Researcher: What surface does the binder cover on this Deinococcus DUF3052 domain-containing protein?

Target: MHLKPELRIQVFGEPQPTPEEHITGNTTADPDAVVAHAHNQQELEALLPDLRGAIKKNTLIWLLYPKGNKAFHRDTIHTFMRTQGLQGTSMISVDKIWSAMRFKMLD

Starting antibody Fv: VH: QVQLVQSGAEVKKPGSSVKVSCKASGYNFASHQNHWVRQAPGQGLEWMGVIYAKYDITDYNQRFKGRVTITADESTSTAYMELSSLRSEDTAVYYCAREDDDEDYFDYWGQGTLVTVSS VL: DIVMTQTPLSLSVTPGQPASISCRSSRSFPLFFLILGVHWYLQKPGQSPQLLIYKDDDRAIGVPDRFSGSGSGTDFTLKISRVEAEDVGVYYCSQILLNSFTFGQGTKLEIK

Here is the predicted structure of the unmutated complex.
């Protein structure tokens, strides 16, 4: 009679999850997944050092970014993250405001 | 008109490989995610993987790890799915499908390709 | 293991009567920010699947308004207000779960 462990998630940027959302924000050590929110390139660059300190080989890495920003969109994000050793592996629409991109570490 | 046209039915022996093609027309092929889904006789739908040519993205259902390879030829707007080390349980209809603008749903599907694996 | 569970697996409906299909995600969380809506497909006999409802409650192009979707969290429902003969087929729900697309087992709808 054993329950599967819940995934531990560390959330970067705004919005942060509420207690009802079953997510342990920045209190999770050694997360299974990281979820980052960035509204623009400056926010993305600011969160990267802490995000990189939190991820390991098998960590799920998701970046949420706003729709409709001509200066900060999936093309610019994918190109920039590749220069940072992070390869896009999935792209999805979250809702009317947010899109998301999954990354893995390049070897 | 958006269309996805797949190659014809195939009969294969166990241990061989099959490569199914999916030719897209009526949209910018490289700018959409192209998925493969299979359906065994009398069974449900099973996602196999995706290719997003513009971004050099491929990803696979781990159930098929090491056996499935998805590729694309942008000049012909054609996706390919190759399944190796075929078994009798790989007998299925194989579909390609287009994802609508990164929305995680499939708005257009190919006609399906029956692959029969028999001794 | 993340699964989408549909109930019922089979439905026999008198024409003109309503039908309801449930889809439940077995997800134990924690990707609330990435838990997307459920999508519904209809596979008519001998045909490829076709998109019916996306993002829980939006109808695909050409889908009649007798089809509606609802739900939240892990529980989602497809309703047909008045079943017609053309509605026969297998209904599938789907969701992206942990970077994998997952389908329910399917619900076969037949006319009584």
């Amino acid at each position: 009679m054993h329950l599967k462990p819940e995934l531990r998630i560390q959330v970067f940027g705004e919005p942060q999850p509420t207690p009802e959302e079953h997510i342990t924000g920045n209190t999770t050590a050694d997360p299974d997944a990281v979820v980052a929110h960035a509204h623009n390139q400056q926010e993305l660059e600011a969160l990267l050092p802490d995000l990189r300190g939190a991820i390991k080989k098998n960590t799920l890495i998701w970046l949420l970014y706003p729709k409709g920003n001509k200066a900060f969109h999936r093309d610019t994000i994918h190109t920039f993250m590749r220069t940072q050793g992070l390869q896009g592996t999935s792209m999805i629409s979250v809702d009317k405001i947010w899109s998301a991109m999954r990354f893995k570490m390049l070897d | 008109q958006v269309q996805l046209v797949q190659s014809g039915a195939e009969v294969k022996k166990p241990g061989s490989s099959v490569k199914v093609s999916c030719k897209a027309s009526g949209y910018n092929f490289a700018s959409h995610q192209n998925h493969w889904v299979r359906q065994a006789p009398g069974q449900g739908l099973e996602w196999m993987g995706v290719i997003y040519a513009k971004y050099d993205i491929t990803d696979y259902n781990q159930r098929f790890k090491g056996r499935v390879t998805i590729t694309a030829d942008e000049s012909t707007s054609t996706a390919y799915m190759e399944l190796s080390s075929l078994r009798s349980e790989d007998t299925a209809v194989y579909y390609c499908a287009r994802e609508d603008d990164d929305e995680d749903y499939f708005d257009y599907w190919g006609q399906g390709t029956l692959v029969t694996v028999s001794s | 293991d993340i699964v989408m569970t549909q109930t019922p697996l089979s439905l026999s409906v008198t024409p003109g009567q309503p039908a309801s299909i449930s889809c439940r995600s077995s997800r134990s969380f924690p990707l609330f920010f990435l838990i997307l809506g459920v999508h519904w497909y209809l596979q008519k006999p001998g045909q490829s699947p076709q998109l019916l409802i996306y993002k829980d409650d939006d109808r695909a192009i050409g889908v009649p308004d007798r089809f509606s979707g609802s739900g939240s969290g892990t529980d989602f429902t497809l309703k047909i207000s008045r079943v017609e003969a053309e509605d026969v087929g297998v209904y599938y729900c789907s969701q992206i779960l942990l970077n994998s697309f997952t389908f329910g087992q399917g619900t076969k709808l037949e006319i009584k």

Modeller: Mostly strands and a neighbouring helix. The heavy chain covers helical Arg74, Asp75 and His78 and the strand through Met91 and Ser93, while the light chain reaches hydrophobic residues such as Ile9, Val35 and Trp62. H: and L: mark the antibody chains, target residues have no prefix, and numbering runs sequentially along each chain. All structures and binding changes here are computed predictions, not measurements.

Researcher: What does the first trial, H:Tyr55 to Leu, do?

Modeller: Computed binding is essentially unchanged, so the start remains the working design. Tyrosine lies against Arg74, Asp75, His78 and Met91 and hydrogen-bonds to Asp75. Leucine keeps only the packing with Asp75 and His78, but H:Tyr52 picks up Arg74, perhaps compensating.

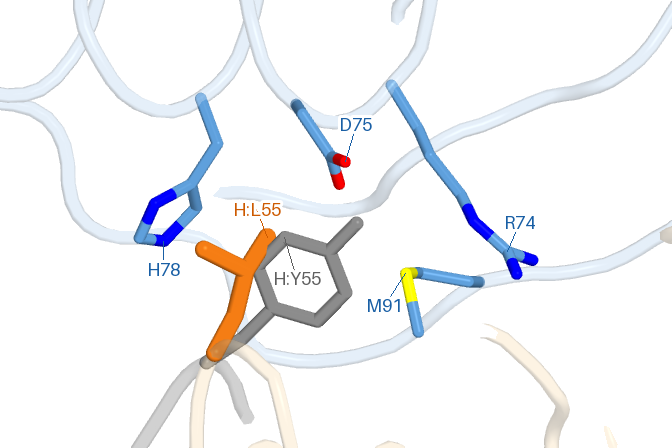
H:Tyr55 to Leu beside Arg74, Asp75, His78 and Met91, with the old side chain gray, the new orange and target residues blue. Dashes in these pictures mark polar contacts in a single prediction; the description keeps to bonds found in a majority of the models.

Researcher: And H:Tyr55 to Thr?

Modeller: It ranks worse and is dropped. The model cannot place this variant reliably. Threonine may be too short and polar to cover the helix as tyrosine or leucine does.

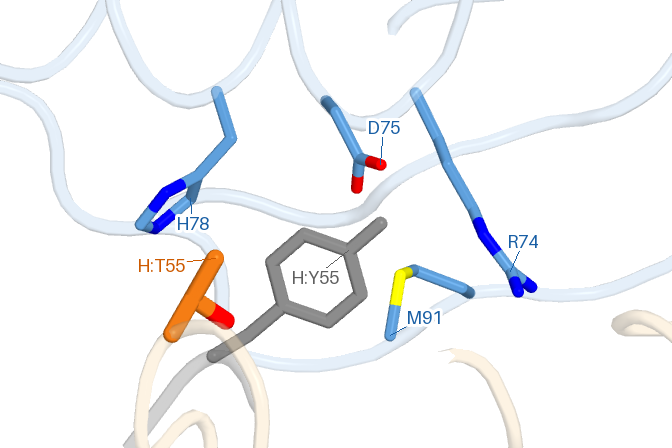
H:Tyr55 to Thr near Arg74, Asp75, His78 and Met91.

Researcher: What about H:Asp104 to Asn?

Modeller: The modelled interface improves greatly, making this the working design. Aspartate has no steady contact, whereas asparagine rests against Ser93 and hydrogen-bonds to its backbone. The pose shifts, adding light-chain contacts with His2, Leu3 and Leu64. Removing one charge from a very acidic loop may let it settle against the strand.

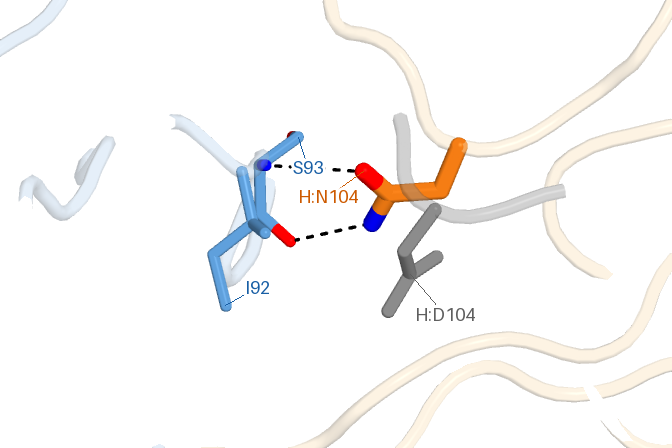
H:Asp104 to Asn beside Ile92 and Ser93.

Researcher: Now H:Tyr55 to Asp, L:Phe32 to Tyr and L:Asn99 to Tyr?

Modeller: They come out far behind in the prediction and are discarded. With no dependable pose, the new contacts are unknown. Aspartate would replace a ring bonded to Asp75 with a like charge, a plausible liability, but the three effects cannot be separated.

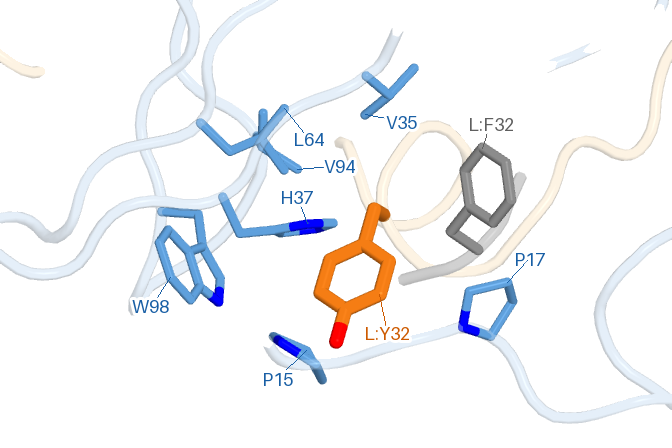
L:Phe32 to Tyr, laid onto the earlier design's pose, near Pro17, Val35, His37 and Leu64.

Researcher: And H:Gln33 to Tyr, H:Tyr55 to Asp, H:Asp102 to Asn and L:Phe33 to Met?

Modeller: Computed binding drops sharply, so none is kept. Placement is again uncertain. The original residues all make contacts, including H:Gln33's hydrogen bond to the Met91 backbone and H:Asp102's salt bridge with Arg74, which neutral asparagine cannot form.

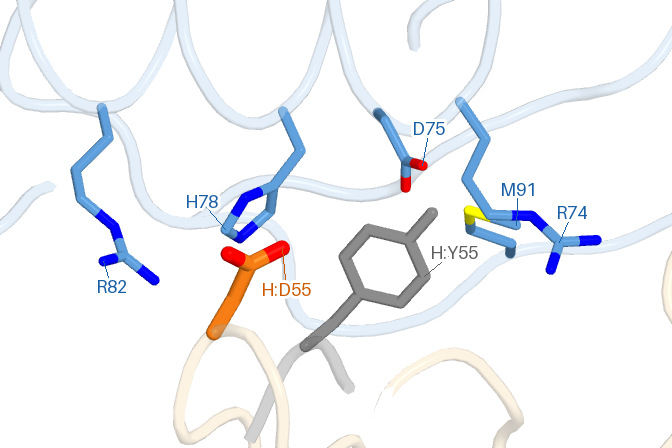
H:Tyr55 to Asp near Arg74, Asp75, His78 and Met91.

Researcher: How do H:Tyr52 to Trp, L:Ile96 to Met and L:Asn99 to Leu fare?

Modeller: They rank far worse and are set aside. Tryptophan adds Arg74 to its Met91 contact, methionine meets Ile92 and leucine reaches Arg102. However, H:Tyr55 loses Arg74 and Met91, and H:Gln33 loses its hydrogen bond. The larger ring may crowd its neighbours.

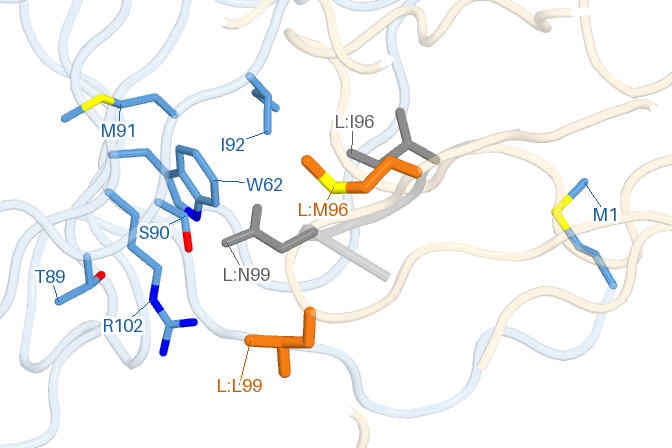
L:Asn99 to Leu and L:Ile96 to Met near Ser90, Met91, Ile92 and Arg102.

Researcher: What of H:Tyr52 to Phe, H:Tyr55 to Leu, L:Phe29 to Tyr and L:Ile96 to Lys?

Modeller: This set is predicted to strengthen binding and becomes the working design. In a shifted pose, H:Phe52 touches Arg74 as well as Met91. H:Leu55 keeps tyrosine's packing, trading the Asp75 hydrogen bond for one from its backbone to Gln87. L:Lys96 lies along Ile92 and bonds to the Met91 backbone, where isoleucine only grazed Ile92. L:Tyr29 brushes Leu3. Lysine's long chain and donor tip suit an exposed strand, though no single mutation can take the credit.

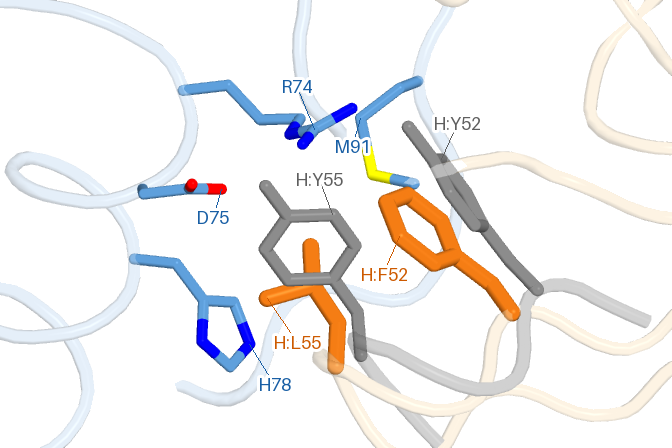
H:Tyr55 to Leu and H:Tyr52 to Phe beside Arg74, Asp75, His78 and Met91.

Researcher: Then H:Phe52 to Lys, H:Glu103 to Pro and L:Phe32 to Tyr?

Modeller: The modelled interface deteriorates badly, and the working design stands. Lysine keeps Met91 but loses the like-charged Arg74. Proline gives up glutamate's salt bridge with Lys67 and hydrogen bond to Ser93. As the pose shifts, tyrosine moves to Leu3 and Ile9, and H:Asp102 swaps Arg74 for Lys67. The charge pairing may be less favourable.

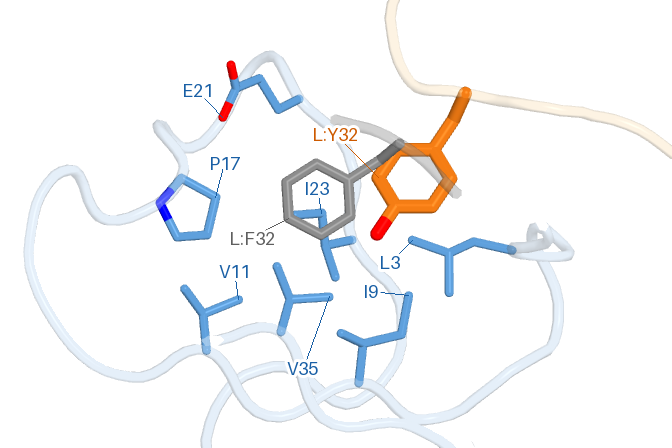
L:Phe32 to Tyr among Leu3, Ile9, Val11, Pro17, Ile23 and Val35.

Researcher: And H:Ile57 to Phe, H:Asn104 to Asp, L:Ser28 to Asn and L:Tyr29 to Trp?

Modeller: They rank far worse and are not retained. Isoleucine sits against Thr89 and Met91, while phenylalanine only skims Thr89. Both light-chain positions stay peripheral. Aspartate keeps the Ser93 backbone bond here, so any cost at that position may come from its charge.

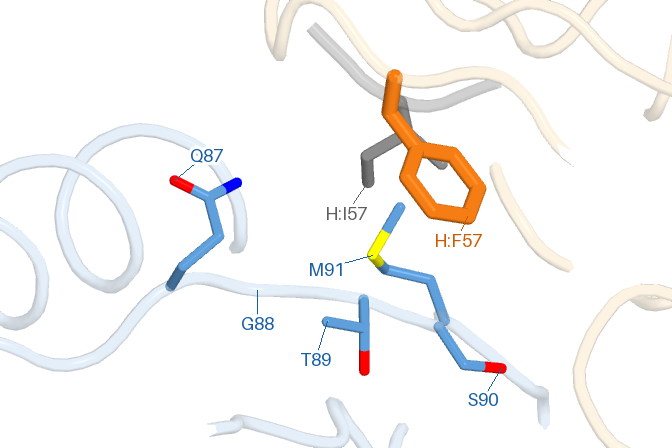
H:Ile57 to Phe near Gly88, Thr89 and Met91.

Researcher: What happens with H:Phe52 to Met, H:Leu55 to Phe and L:Ile35 to Asn?

Modeller: Computed binding goes up, and all three enter the working design. Methionine keeps Met91 but releases Arg74, phenylalanine retains leucine's contacts, and asparagine loses a faint touch on Val94. H:Gln33 regains its Met91 backbone bond and L:Asn99 bonds to Ser90. A flexible side chain beside a ring may fit better around Met91.

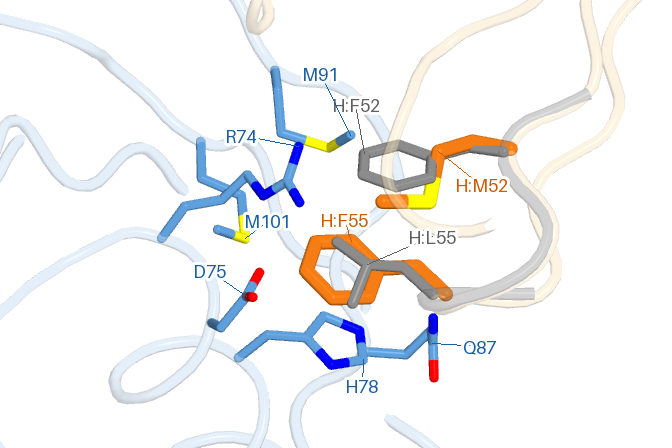
H:Leu55 to Phe and H:Phe52 to Met beside Arg74, His78, Gln87 and Met91.

Researcher: How about H:Phe55 to Tyr, H:Ile57 to Pro and H:Asp102 to Leu?

Modeller: They are predicted to weaken binding greatly and are rejected. No trustworthy pose emerges. Tyrosine is accommodated in earlier designs, so likelier causes are proline constraining its loop or leucine removing the Arg74 salt bridge.

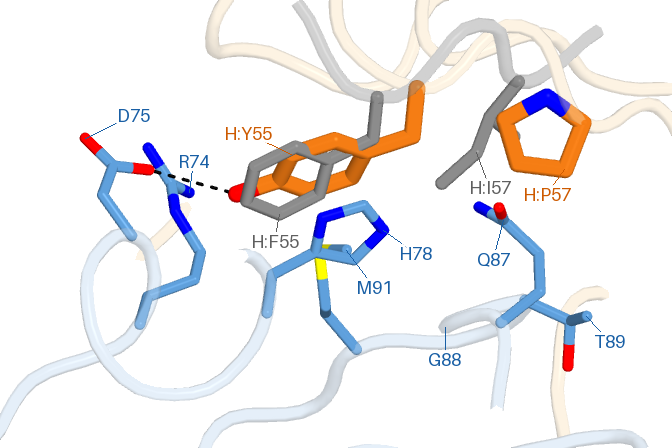
H:Phe55 to Tyr and H:Ile57 to Pro near Arg74, His78, Thr89 and Met91.

Researcher: And H:Glu99 to Arg, H:Asp102 to Glu and L:Leu31 to Ile?

Modeller: They come out behind in the prediction and are left out. Arginine makes only glancing contacts. Glutamate touches Lys67 but loses aspartate's ties to Arg74, Met91 and Ser93. In the shifted pose, residue L:31 moves from Leu7 and Ile9 to Pro17, Glu21 and Ile23. Side-chain length may matter at H:102 as well as charge.

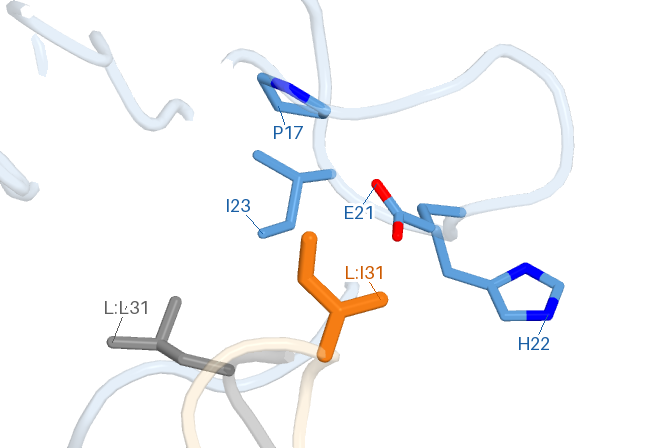
L:Leu31 to Ile near Pro17, Glu21 and Ile23, with the old binder laid onto the new pose.

Researcher: What about H:Phe55 to Val, L:Ser28 to Gly and L:Asp58 to Asn?

Modeller: Computed binding falls steeply, so the working design stays. Valine keeps His78 and Met91 but loses Arg74 and the Gln87 bond, and H:Asp102 loses its salt bridge. The light-chain positions hardly engage the target, suggesting that valine, like threonine, is too short.

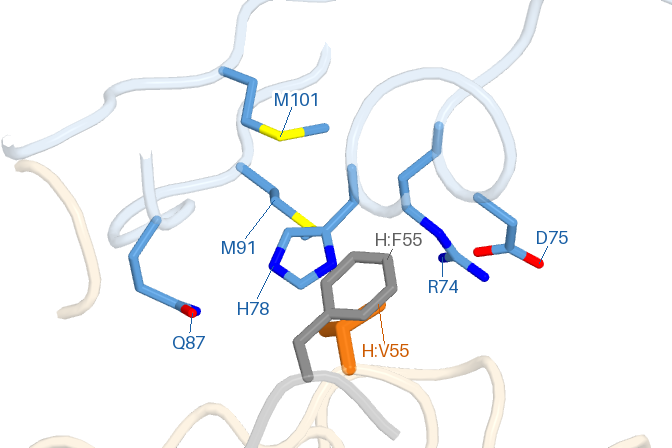
H:Phe55 to Val beside Arg74, His78, Gln87 and Met91.

Researcher: Next, H:Lys54 to Ser, H:Phe55 to Met and H:Thr58 to Ile?

Modeller: The modelled interface deteriorates, and they are not adopted. Serine forfeits lysine's salt bridge with Asp75. Methionine reaches Gly88 and Met101 but leaves Arg74, as does H:Asp102. Position H:58 has no steady contact either way. New bonds from L:Lys55 to Ser93 and Val94 apparently cannot offset the looser hold on the helix.

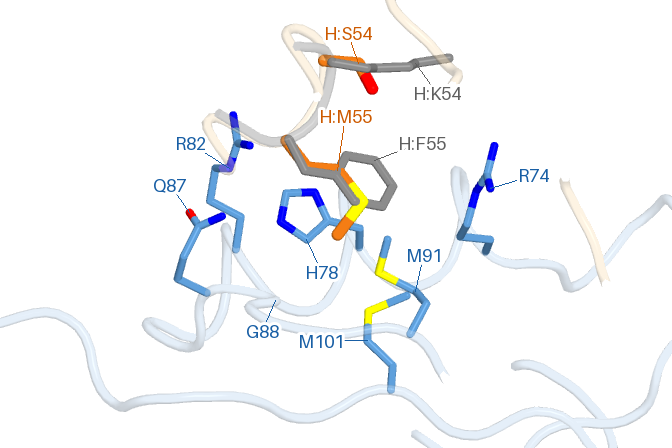
H:Phe55 to Met and H:Lys54 to Ser near Arg74, His78, Arg82 and Met91.

Researcher: And H:Ser31 to Glu, H:Asp102 to Phe and H:Asn104 to Leu?

Modeller: They rank far worse and are discarded. H:Glu31 forms a salt bridge with Arg74, but phenylalanine gives up aspartate's. Leucine meets Ile92 instead of bonding to Ser93, and H:Glu103 loses Lys67. Hydrophobic contact seems a poor substitute for this loop's polar network.

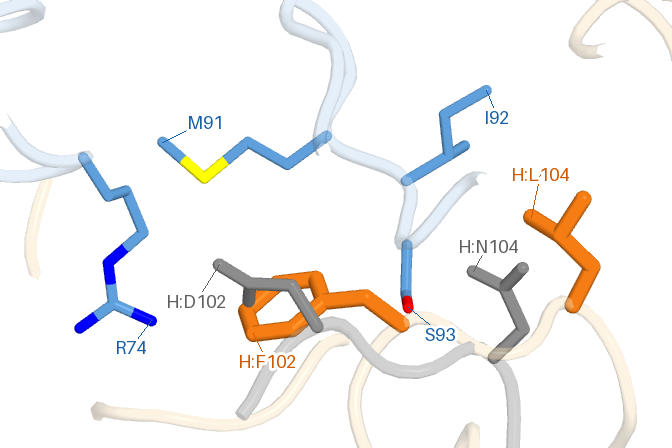
H:Asp102 to Phe and H:Asn104 to Leu beside Arg74, Met91, Ile92 and Ser93.

Researcher: What do H:Phe55 to Leu, L:Phe32 to Tyr and L:Leu98 to Met do?

Modeller: Computed binding holds about level, so the working design is unchanged. Leucine preserves phenylalanine's contacts, tyrosine adds Pro17 to Glu21 and Ile23, and methionine still meets Trp62. These similar side chains appear to do the same jobs.

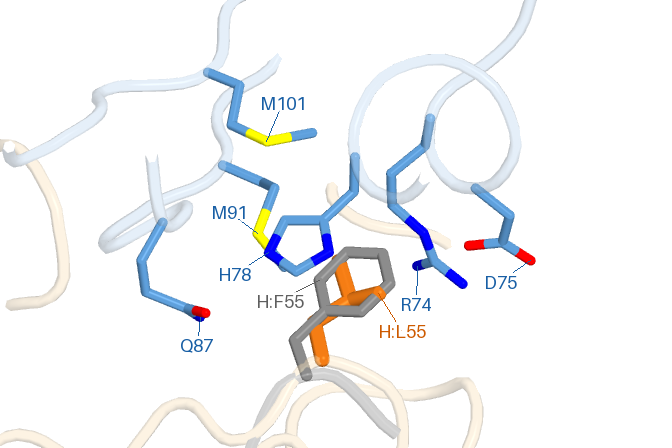
H:Phe55 to Leu beside Arg74, His78, Gln87 and Met91.

Researcher: Which design is best overall?

Modeller: The one carrying H:Tyr52 to Met, H:Tyr55 to Phe, H:Asp104 to Asn, L:Phe29 to Tyr, L:Ile35 to Asn and L:Ile96 to Lys. It ranks far better than the start, with a confidently predicted interface.

Final design: VH: QVQLVQSGAEVKKPGSSVKVSCKASGYNFASHQNHWVRQAPGQGLEWMGVIMAKFDITDYNQRFKGRVTITADESTSTAYMELSSLRSEDTAVYYCAREDDDENYFDYWGQGTLVTVSS VL: DIVMTQTPLSLSVTPGQPASISCRSSRSYPLFFLNLGVHWYLQKPGQSPQLLIYKDDDRAIGVPDRFSGSGSGTDFTLKISRVEAEDVGVYYCSQKLLNSFTFGQGTKLEIK

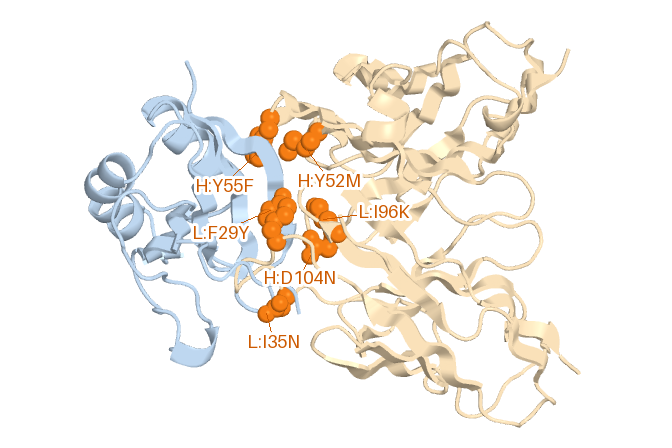
The final complex, with the target pale blue, the binder pale orange and side chains that differ from the start as orange spheres.

Researcher: So what does this target want from a binder?

Modeller: The predictions favor hydrophobic cover around Met91 and the helix: Phe, Leu or Tyr at H:55, Met or Phe at H:52, and Ile at H:57. They favor hydrogen bonds to the strand backbone from H:Gln33, L:Lys96 and neutral H:Asn104, the only gain isolated by a single mutation. Charges pair H:Asp102 with Arg74, H:Lys54 with Asp75 and H:Glu103 with Lys67, while hydrophobic L:31 to L:33 cover Ile9, Ile23, Val35 and Trp62. They disfavor short or acidic side chains at H:55, aspartate at H:104 and replacing H:Asp102, though much of that evidence comes from combined mutations.